Engineer: What makes this a hard surface to bind? The target is a helix-hairpin-helix DNA-binding motif class 1 domain-containing protein from Gammaproteobacteria, a small fold with a lot of polar and charged surface.

Analyst: Polar side chains hold water, so a binder must repay that water with hydrogen bonds or charge pairs, while using any greasy patch it can cover. Too much grease leaves polar groups unsatisfied; too much charge risks repulsion.

Engineer: Here is the target sequence: MKRTPMIATLVLLFSLFTGFAHAEPAAININTADIETLAGLNGIGQSKAEAIVAYREANGPFQAPQDLANVKGIGERTIEKNADSLTVK

Engineer: And here is the starting nanobody, the first parent: QVQLVESGGRLVQTGGSLRLSCAASGDTSSIDMMGWFRQAPGKEREFVAAIYWSDGITYYADSVAGRFTISRDNAKNTVALQMNSLKPEDTAIYYCAAWILLGSGKLTNYWGQGTQVTVSS

This is the structural model for those sequences.
């Protein structure tokens, strides 16, 4: 089944919250992005970005943005802060 | 339940090539992704390659990128790993894996029994 309903809901709420001045966030693919790109995410610095890459090298690609919670130091709050900007494909 | 059966592991010389195959059976309608992991003696299991079932997008570990190619045949429920330019460090048990999306939305992994690949110097 589709993983997109939560993402679509968050995008809609984000757009309403920011009004007509919203910018479509550039999607960052967590399975291919380098450490520098990942470290630019909200609440993710160098150390967590390195952990993301190490996790995917050991465990394979993330199946959904929510799977970032498997990375040490990354929780649901951090994932929610970046929901509009994360993709796995 | 999904069953995965690997085949094709054998002894090859450094620089050689080998093709592994994995057949999925059972409740295969919910396969999200299939791929390969490997475990060398005394090491942790590590990711090798994966392919999304629906659109064919592929991912490779850095250590195999450019040398290995993963492919799929959705009609036969199979995935293959073409391994070229093999090195002694590629010696491992290779496991087929499938990521299955359950009706609850939870992803579940299934694993094959493994097939031994040995690369001699």
């Amino acid at each position: 089944m589709k993983r997109t309903p939560m993402i679509a809901t968050l995008v809609l709420l984000f757009s309403l919250f920011t009004g007509f001045a919203h910018a479509e966030p550039a999607a960052i693919n967590i399975n291919t992005a380098d450490i520098e790109t990942l470290a630019g995410l909200n609440g993710i610095g160098q150390s967590k970005a390195e952990a993301i890459v190490a996790y995917r090298e050991a465990n394979g690609p993330f199946q959904a943005p929510q799977d970032l919670a498997n990375v040490k130091g990354i929780g649901e709050r951090t994932i929610e802060k970046n929901a509009d900007s994360l993709t796995v494909k | 339940q999904v069953q995965l059966v690997e085949s094709g592991g054998r002894l090859v010389q450094t620089g050689g090539s080998l093709r592994l195959s994995c057949a999925a059976s059972g409740d295969t309608s919910s396969i999200d992704m299939m791929g390969w992991f490997r475990q060398a003696p005394g090491k942790e299991r590590e990711f090798v390659a994966a392919i999304y079932w629906s659109d064919g997008i592929t991912y490779y570990a850095d250590s195999v990128a450019g040398r290995f190619t993963i492919s799929r045949d959705n009609a036969k429920n199979t995935v293959a790993l073409q391994m070229n330019s093999l090195k002694p460090e590629d010696t491992a048990i290779y496991y087929c894996a499938a990521w299955i999306l359950l009706g609850s939305g939870k992803l579940t992994n299934y694993w094959g029994q493994g097939t031994q690949v040995t690369v001699s110097s």

Analyst: Both chains are numbered sequentially as shown, not by an antibody scheme. Every structure and every binding effect we discuss is a computer prediction, not a measurement. The starting parent has no reliably predicted pose, so its contacts can't be read.

Engineer: The first mutant carries Y59→S/W99→Y, in CDR2 and CDR3 of the binder. How does it alter the way the binder recognises the target?

Analyst: What the old Y59 and W99 touch is unknown. Recognition is predicted to worsen, so the parent stays. The mutant's pose is unreliable too. Both substitutions shrink an aromatic side chain, which may cost contact surface, but the pair can't be separated.

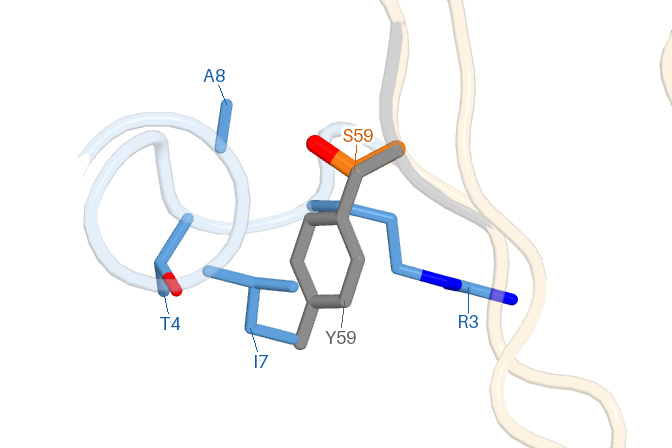
Close-up of Y59→S, with the old side chain in gray, the new one in orange and target residues R3, T4, I7 and A8 in blue. In every panel, a dashed line is a polar contact in that particular model; the text counts only contacts that most of the models share.

Engineer: Next is A50→P/Y52→F, both in CDR2. How should this mutant be ranked against the parent?

Analyst: Again, the old residues have no readable contacts. The mutant is predicted to rank below the parent, which is kept. Its own pose is no clearer. Proline restricts the backbone and phenylalanine lacks tyrosine's hydroxyl; either could matter, and nothing here tells them apart.

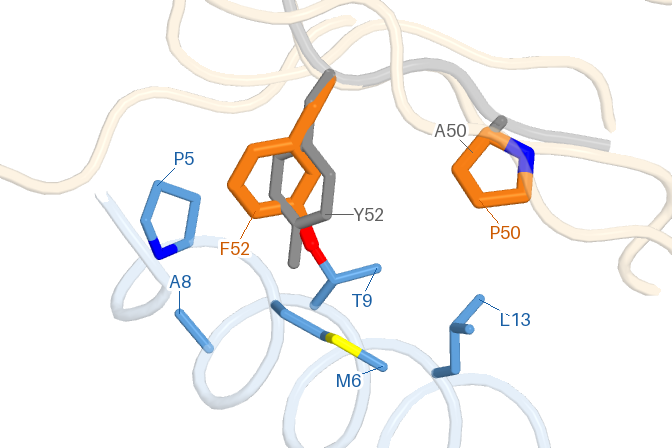
Close-up of Y52→F and A50→P, with target residues P5, M6, A8, T9 and L13.

Engineer: True or false: D32→F/L107→I, in CDR1 and CDR3, makes a weaker binder?

Analyst: The old aspartate and leucine can't be placed against the target. True: the mutant is predicted to be weaker, and the parent stands. The new side chains can't be placed with confidence either, so the contacts offer no explanation.

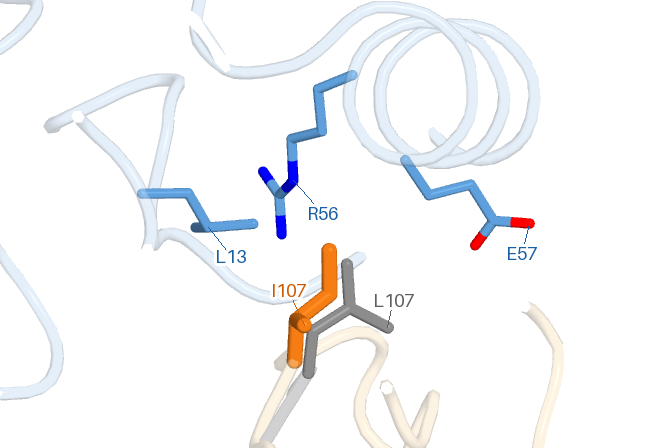
Close-up of L107→I, with target residues L13, R56 and E57.

Engineer: Now Y59→R alone. What does it do to recognition?

Analyst: Y59 still has no dependable contacts in this parent. Recognition is predicted to worsen, and the parent is unchanged. This time the loss belongs to one substitution: a long, positive side chain is a poorer choice here than tyrosine. Why is unclear, because R59 isn't reliably placed.

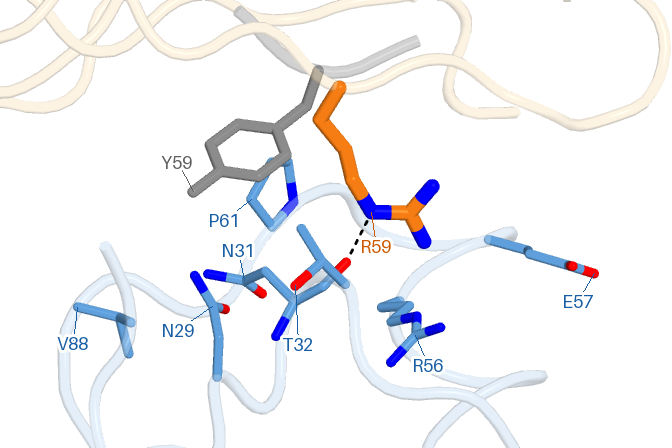
Close-up of Y59→R, with target residues N29, N31, T32, R56, E57, P61 and V88.

Engineer: K106→P changes CDR3 by itself. Where does it rank against the parent?

Analyst: K106 has no readable contact beforehand. The mutant is predicted to rank above the parent and becomes the new one. P106 makes no lasting contact with the target, so the gain isn't a direct one. Losing a positive charge may help, though that is only an inference. With this parent, contacts elsewhere can be read.

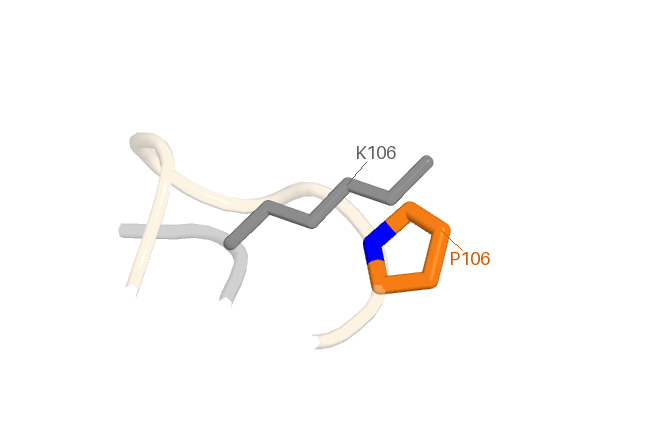
Close-up of K106→P, with no target residue near enough to be drawn.

Engineer: Then what do Y52 and Y59 touch, and does Y52→L/Y59→F make the binder weaker, true or false?

Analyst: The binder's Y52 lies against the target's K89. Its Y59 lies against the target's N31, T32 and P61, and its side chain hydrogen-bonds to the backbone of V88. True: the mutant is predicted to be much weaker, so the parent stays. Neither new residue has a trustworthy position. Leucine loses the aromatic ring and phenylalanine the hydrogen-bonding hydroxyl; the pair doesn't show which loss counts.

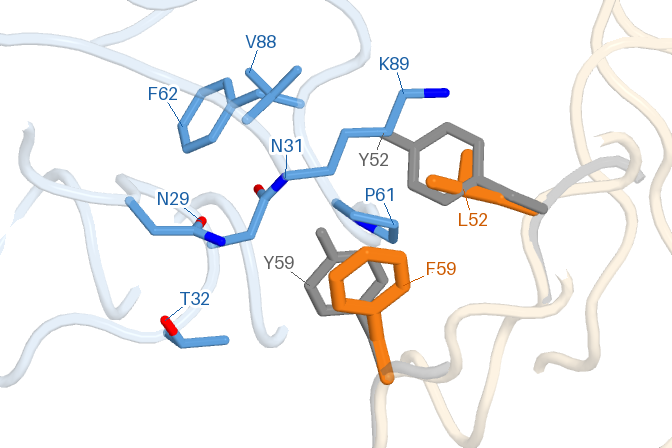
Close-up of Y59→F and Y52→L, with target residues N29, N31, T32, P61, F62, V88 and K89.

Engineer: W99→D comes alone. W99 sits in CDR3; how does the swap affect recognition?

Analyst: W99 covers part of the target's Q63. Recognition is predicted to worsen greatly, and the parent is retained. D99 has no dependable placement. A small, charged side chain can't replace tryptophan's broad surface, which is the likely reason.

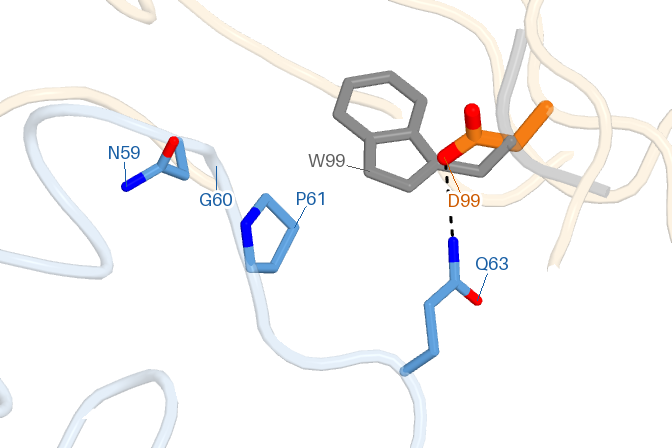
Close-up of W99→D, with target residues N59, G60, P61 and Q63.

Engineer: How does D32→G rank against the parent?

Analyst: D32, in CDR1, hydrogen-bonds to the target's Q63. The mutant is predicted to rank below the parent, which carries on. G32 holds no lasting contact. Glycine has no side chain to make that hydrogen bond, so its loss probably contributes.

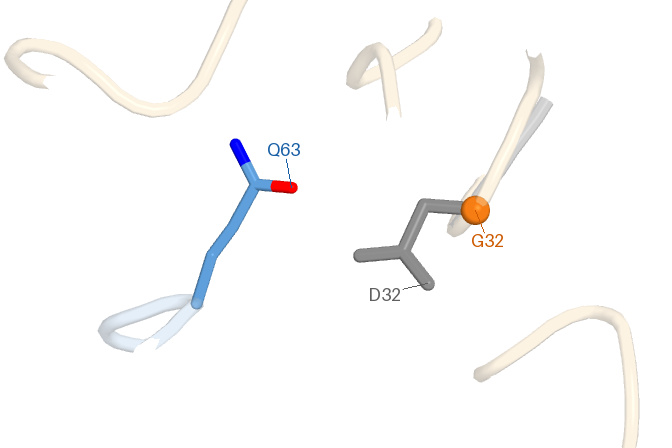
Close-up of D32→G, with target residue Q63.

Engineer: Y52→E puts a negative charge where the tyrosine meets the target's K89. True or false: this mutant binds more weakly?

Analyst: True, and by a wide margin in the prediction; the parent is kept. E52 has no reliable pose, even though opposite charges attract. The inference is that a possible attraction to lysine doesn't make up for losing tyrosine's aromatic surface.

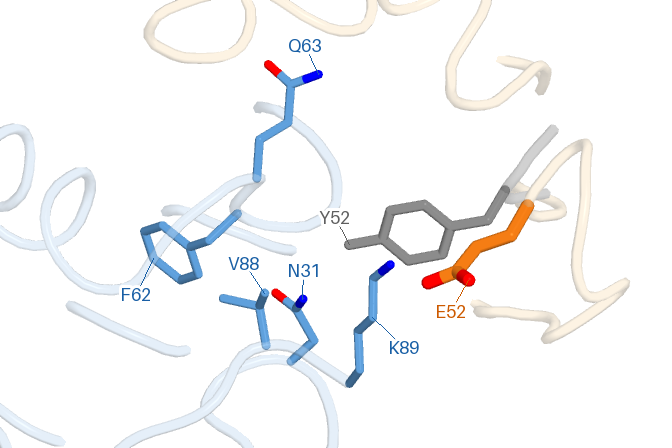
Close-up of Y52→E, with target residues N31, F62, Q63, V88 and K89.

Engineer: The next mutant combines Y59→W/W99→Y/L107→M. What happens to recognition?

Analyst: In the parent, Y59 touches the target's N31, T32 and P61 and bonds to the V88 backbone; W99 lies on Q63, and L107 grazes it. Recognition is predicted to worsen greatly, so the parent remains. None of the new side chains is confidently placed. All three change size where the binder meets the target, which may disturb the fit, but no single one can be blamed.

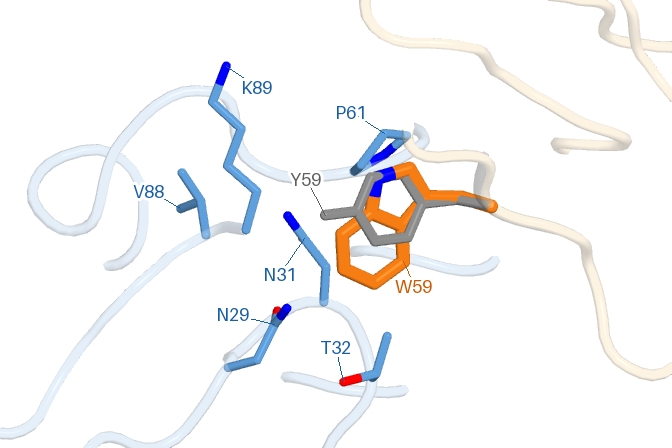
Close-up of Y59→W, with target residues N29, N31, T32, P61, V88 and K89.

Engineer: Where does M33→R/L101→S rank?

Analyst: M33, in CDR1, lies against the target's P61 and Q63; L101, in CDR3, has no lasting contact. The mutant is predicted to rank below the parent, which stays. Neither replacement is reliably placed. Arginine brings charge to a spot where methionine offers a greasy surface to proline, a plausible cause, though L101→S may share in it.

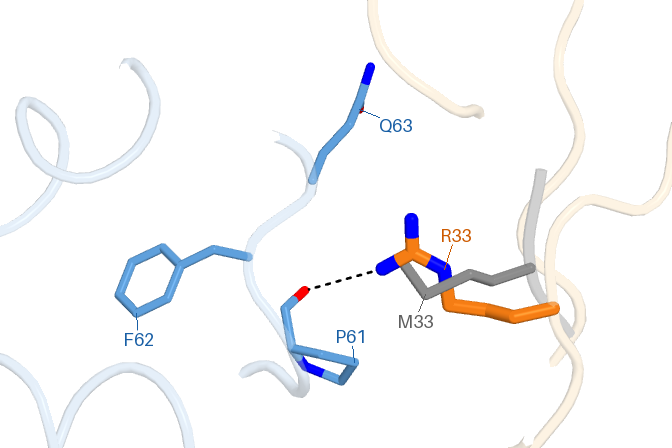
Close-up of M33→R, with target residues P61, F62 and Q63.

Engineer: True or false: D55→M/Y59→T/I100→T weakens the binder?

Analyst: D55, in CDR2, forms a salt bridge with the target's K89. Y59 has the contacts already described, and I100, in CDR3, only grazes Q63. True: the mutant is predicted to be far weaker, and the parent holds its place. The new residues can't be placed with confidence. Methionine can't pair with lysine's charge and threonine is much smaller than tyrosine, so either may contribute.

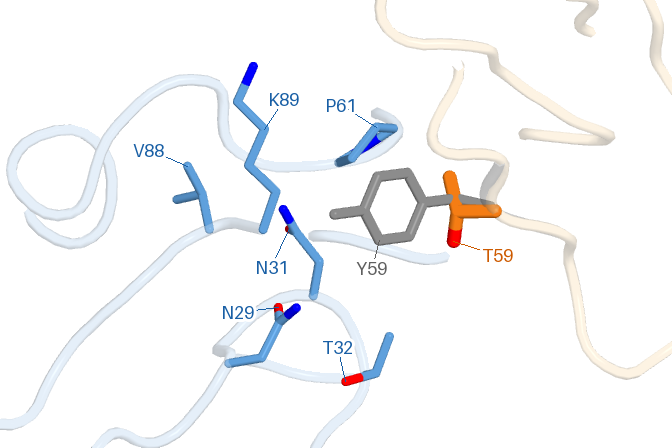
Close-up of Y59→T, with target residues N29, N31, T32, P61, V88 and K89.

Engineer: M33→R returns in M33→R/P106→S/T108→I. How is recognition affected?

Analyst: M33 still lies on the target's P61 and Q63, while P106 and T108 have no lasting contact. Recognition is predicted to worsen greatly, leaving the parent as it was. No new side chain has a dependable position. Charge in place of a greasy contact is again a likely factor, but the two CDR3 substitutions can't be cleared.

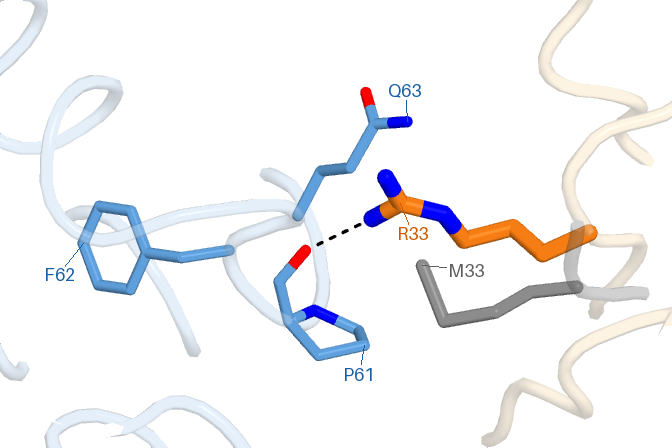
Close-up of M33→R, with target residues P61, F62 and Q63.

Engineer: And S54→Q/P106→S, against the same parent?

Analyst: S54, in CDR2, makes only slight contact with the target's K89, and P106 makes none that lasts. The mutant is predicted to rank above the parent and replaces it, so Q54 and S106 are carried forward. Neither new residue keeps a steady contact, so the contacts don't explain the gain or say which substitution brings it.

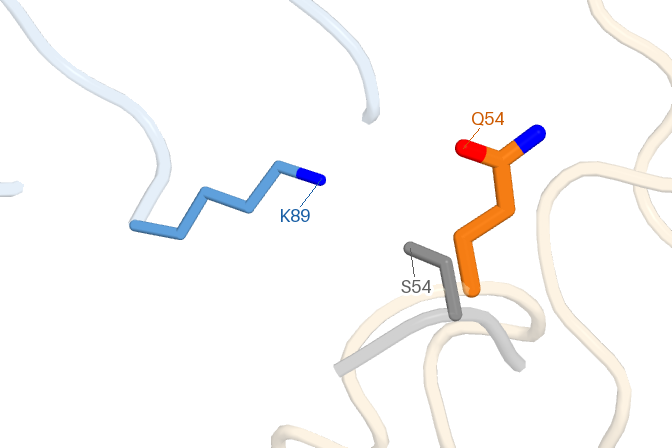
Close-up of S54→Q, with target residue K89.

Engineer: D32→N/Y59→L/S106→P restores the proline and changes two contact residues. True or false: it makes a weaker binder?

Analyst: Beforehand, D32 hydrogen-bonds to the target's Q63, Y59 touches N31, T32 and P61 and bonds to the V88 backbone, and S106 has no lasting contact. False: the mutant is predicted to be a much stronger binder, and it becomes the parent. The pose shifts. N32 now lies against K89, L59 keeps N31 and P61, and P106 grazes Q63 and A64. Elsewhere, Y52 gains hydrogen bonds to N29 and N31, and F47 reaches N59. M33 loses Q63, F37 loses N59, and D55 loses its salt bridge with K89. The new polar contacts may outweigh those losses, but the gain belongs to the trio.

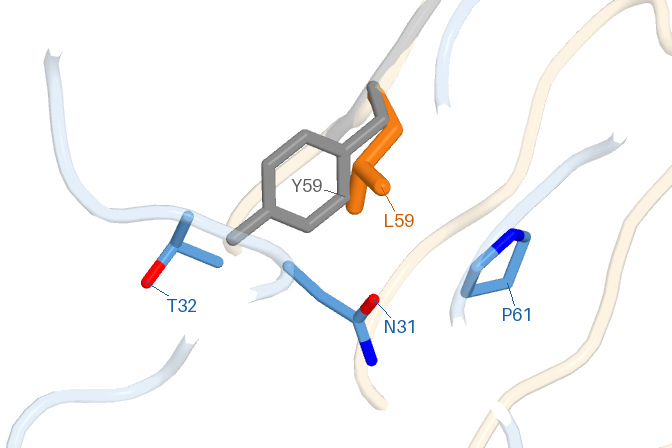
Close-up of Y59→L, with target residues N31, T32 and P61.

Engineer: What does A50→V/W99→V do to recognition from there?

Analyst: In this parent, A50 and W99 both lie against the target's P61. Recognition is predicted to worsen greatly, so the parent survives. Neither valine is confidently placed. Valine is larger than alanine and much smaller than tryptophan, so the fit around the proline probably suffers, with the two effects inseparable.

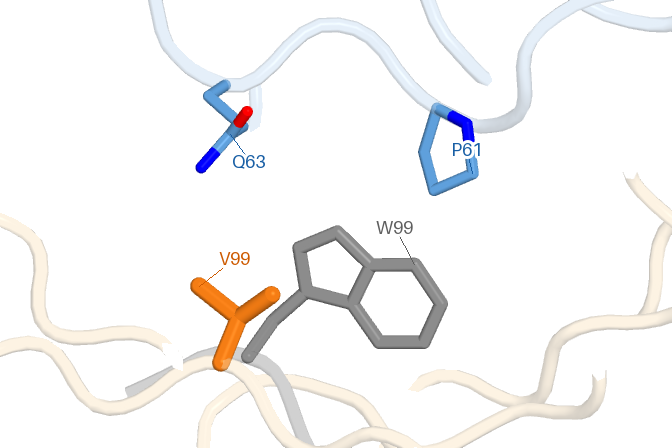
Close-up of W99→V, with target residues P61 and Q63.

Engineer: So which design is the overall best?

Analyst: The D32→N/Y59→L/S106→P mutant. Relative to the start it carries D32→N, S54→Q, Y59→L and K106→P, and it is predicted to bind far better. Its modelled interface earns moderate confidence. The sequence is: QVQLVESGGRLVQTGGSLRLSCAASGDTSSINMMGWFRQAPGKEREFVAAIYWQDGITLYADSVAGRFTISRDNAKNTVALQMNSLKPEDTAIYYCAAWILLGSGPLTNYWGQGTQVTVSS

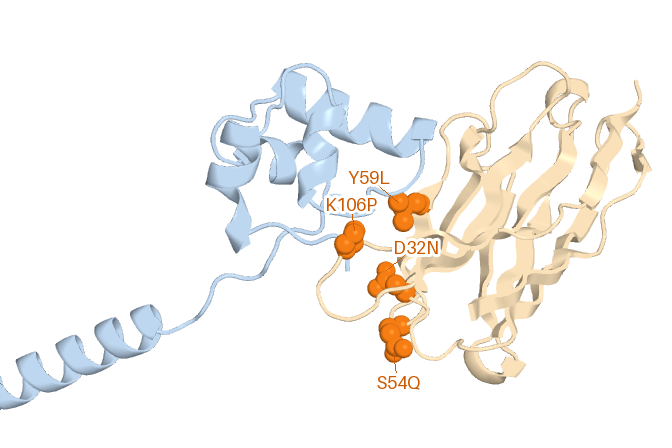
The whole final complex, with the target in pale blue, the binder in pale orange and the side chains that differ from the start as orange spheres.

Engineer: What, then, does this target want from a binder?

Analyst: The predictions favor a compact, mostly uncharged cluster around the target's P61. In the final model the binder's M33, F47, A50, L59 and W99 all touch it. Position 99 favors a large tryptophan: aspartate alone is predicted to do great harm, and tyrosine and valine appear only in losing combinations. Position 33 favors a greasy side chain, since both mutants with arginine there fall back, though never with arginine alone. Position 50 favors small alanine, with the same caution about proline and valine.

Engineer: And the polar rim?

Analyst: Y52 is the key there. It touches N31, T32 and K89, and hydrogen-bonds to N29, N31 and the V88 backbone. Glutamate alone is predicted to be far worse, so keep the tyrosine. Around Q63, L107 combines side-chain contact with backbone hydrogen bonds, and N109 adds another hydrogen bond. Isoleucine and methionine at 107 lose, but only in company.

Engineer: What about 59, 32 and 106?

Analyst: Position 59 accepts leucine in the shifted pose, so tyrosine's hydrogen bond isn't indispensable. Arginine alone is unfavorable, and serine, threonine, phenylalanine and tryptophan all sit in losing mutants. At 32, asparagine belongs to the best design, while glycine alone loses. At 106, proline beats lysine on its own, but proline against serine is unresolved.

Engineer: What should a designer avoid?

Analyst: Avoid putting charge in place of the aromatic or greasy contacts, and don't rely on a salt bridge to K89: the best design lacks the one from D55. Watch the binder's D62 as well, which sits near the target's E57 with like charge. No substitution tests it, so it is a caution, not a lesson.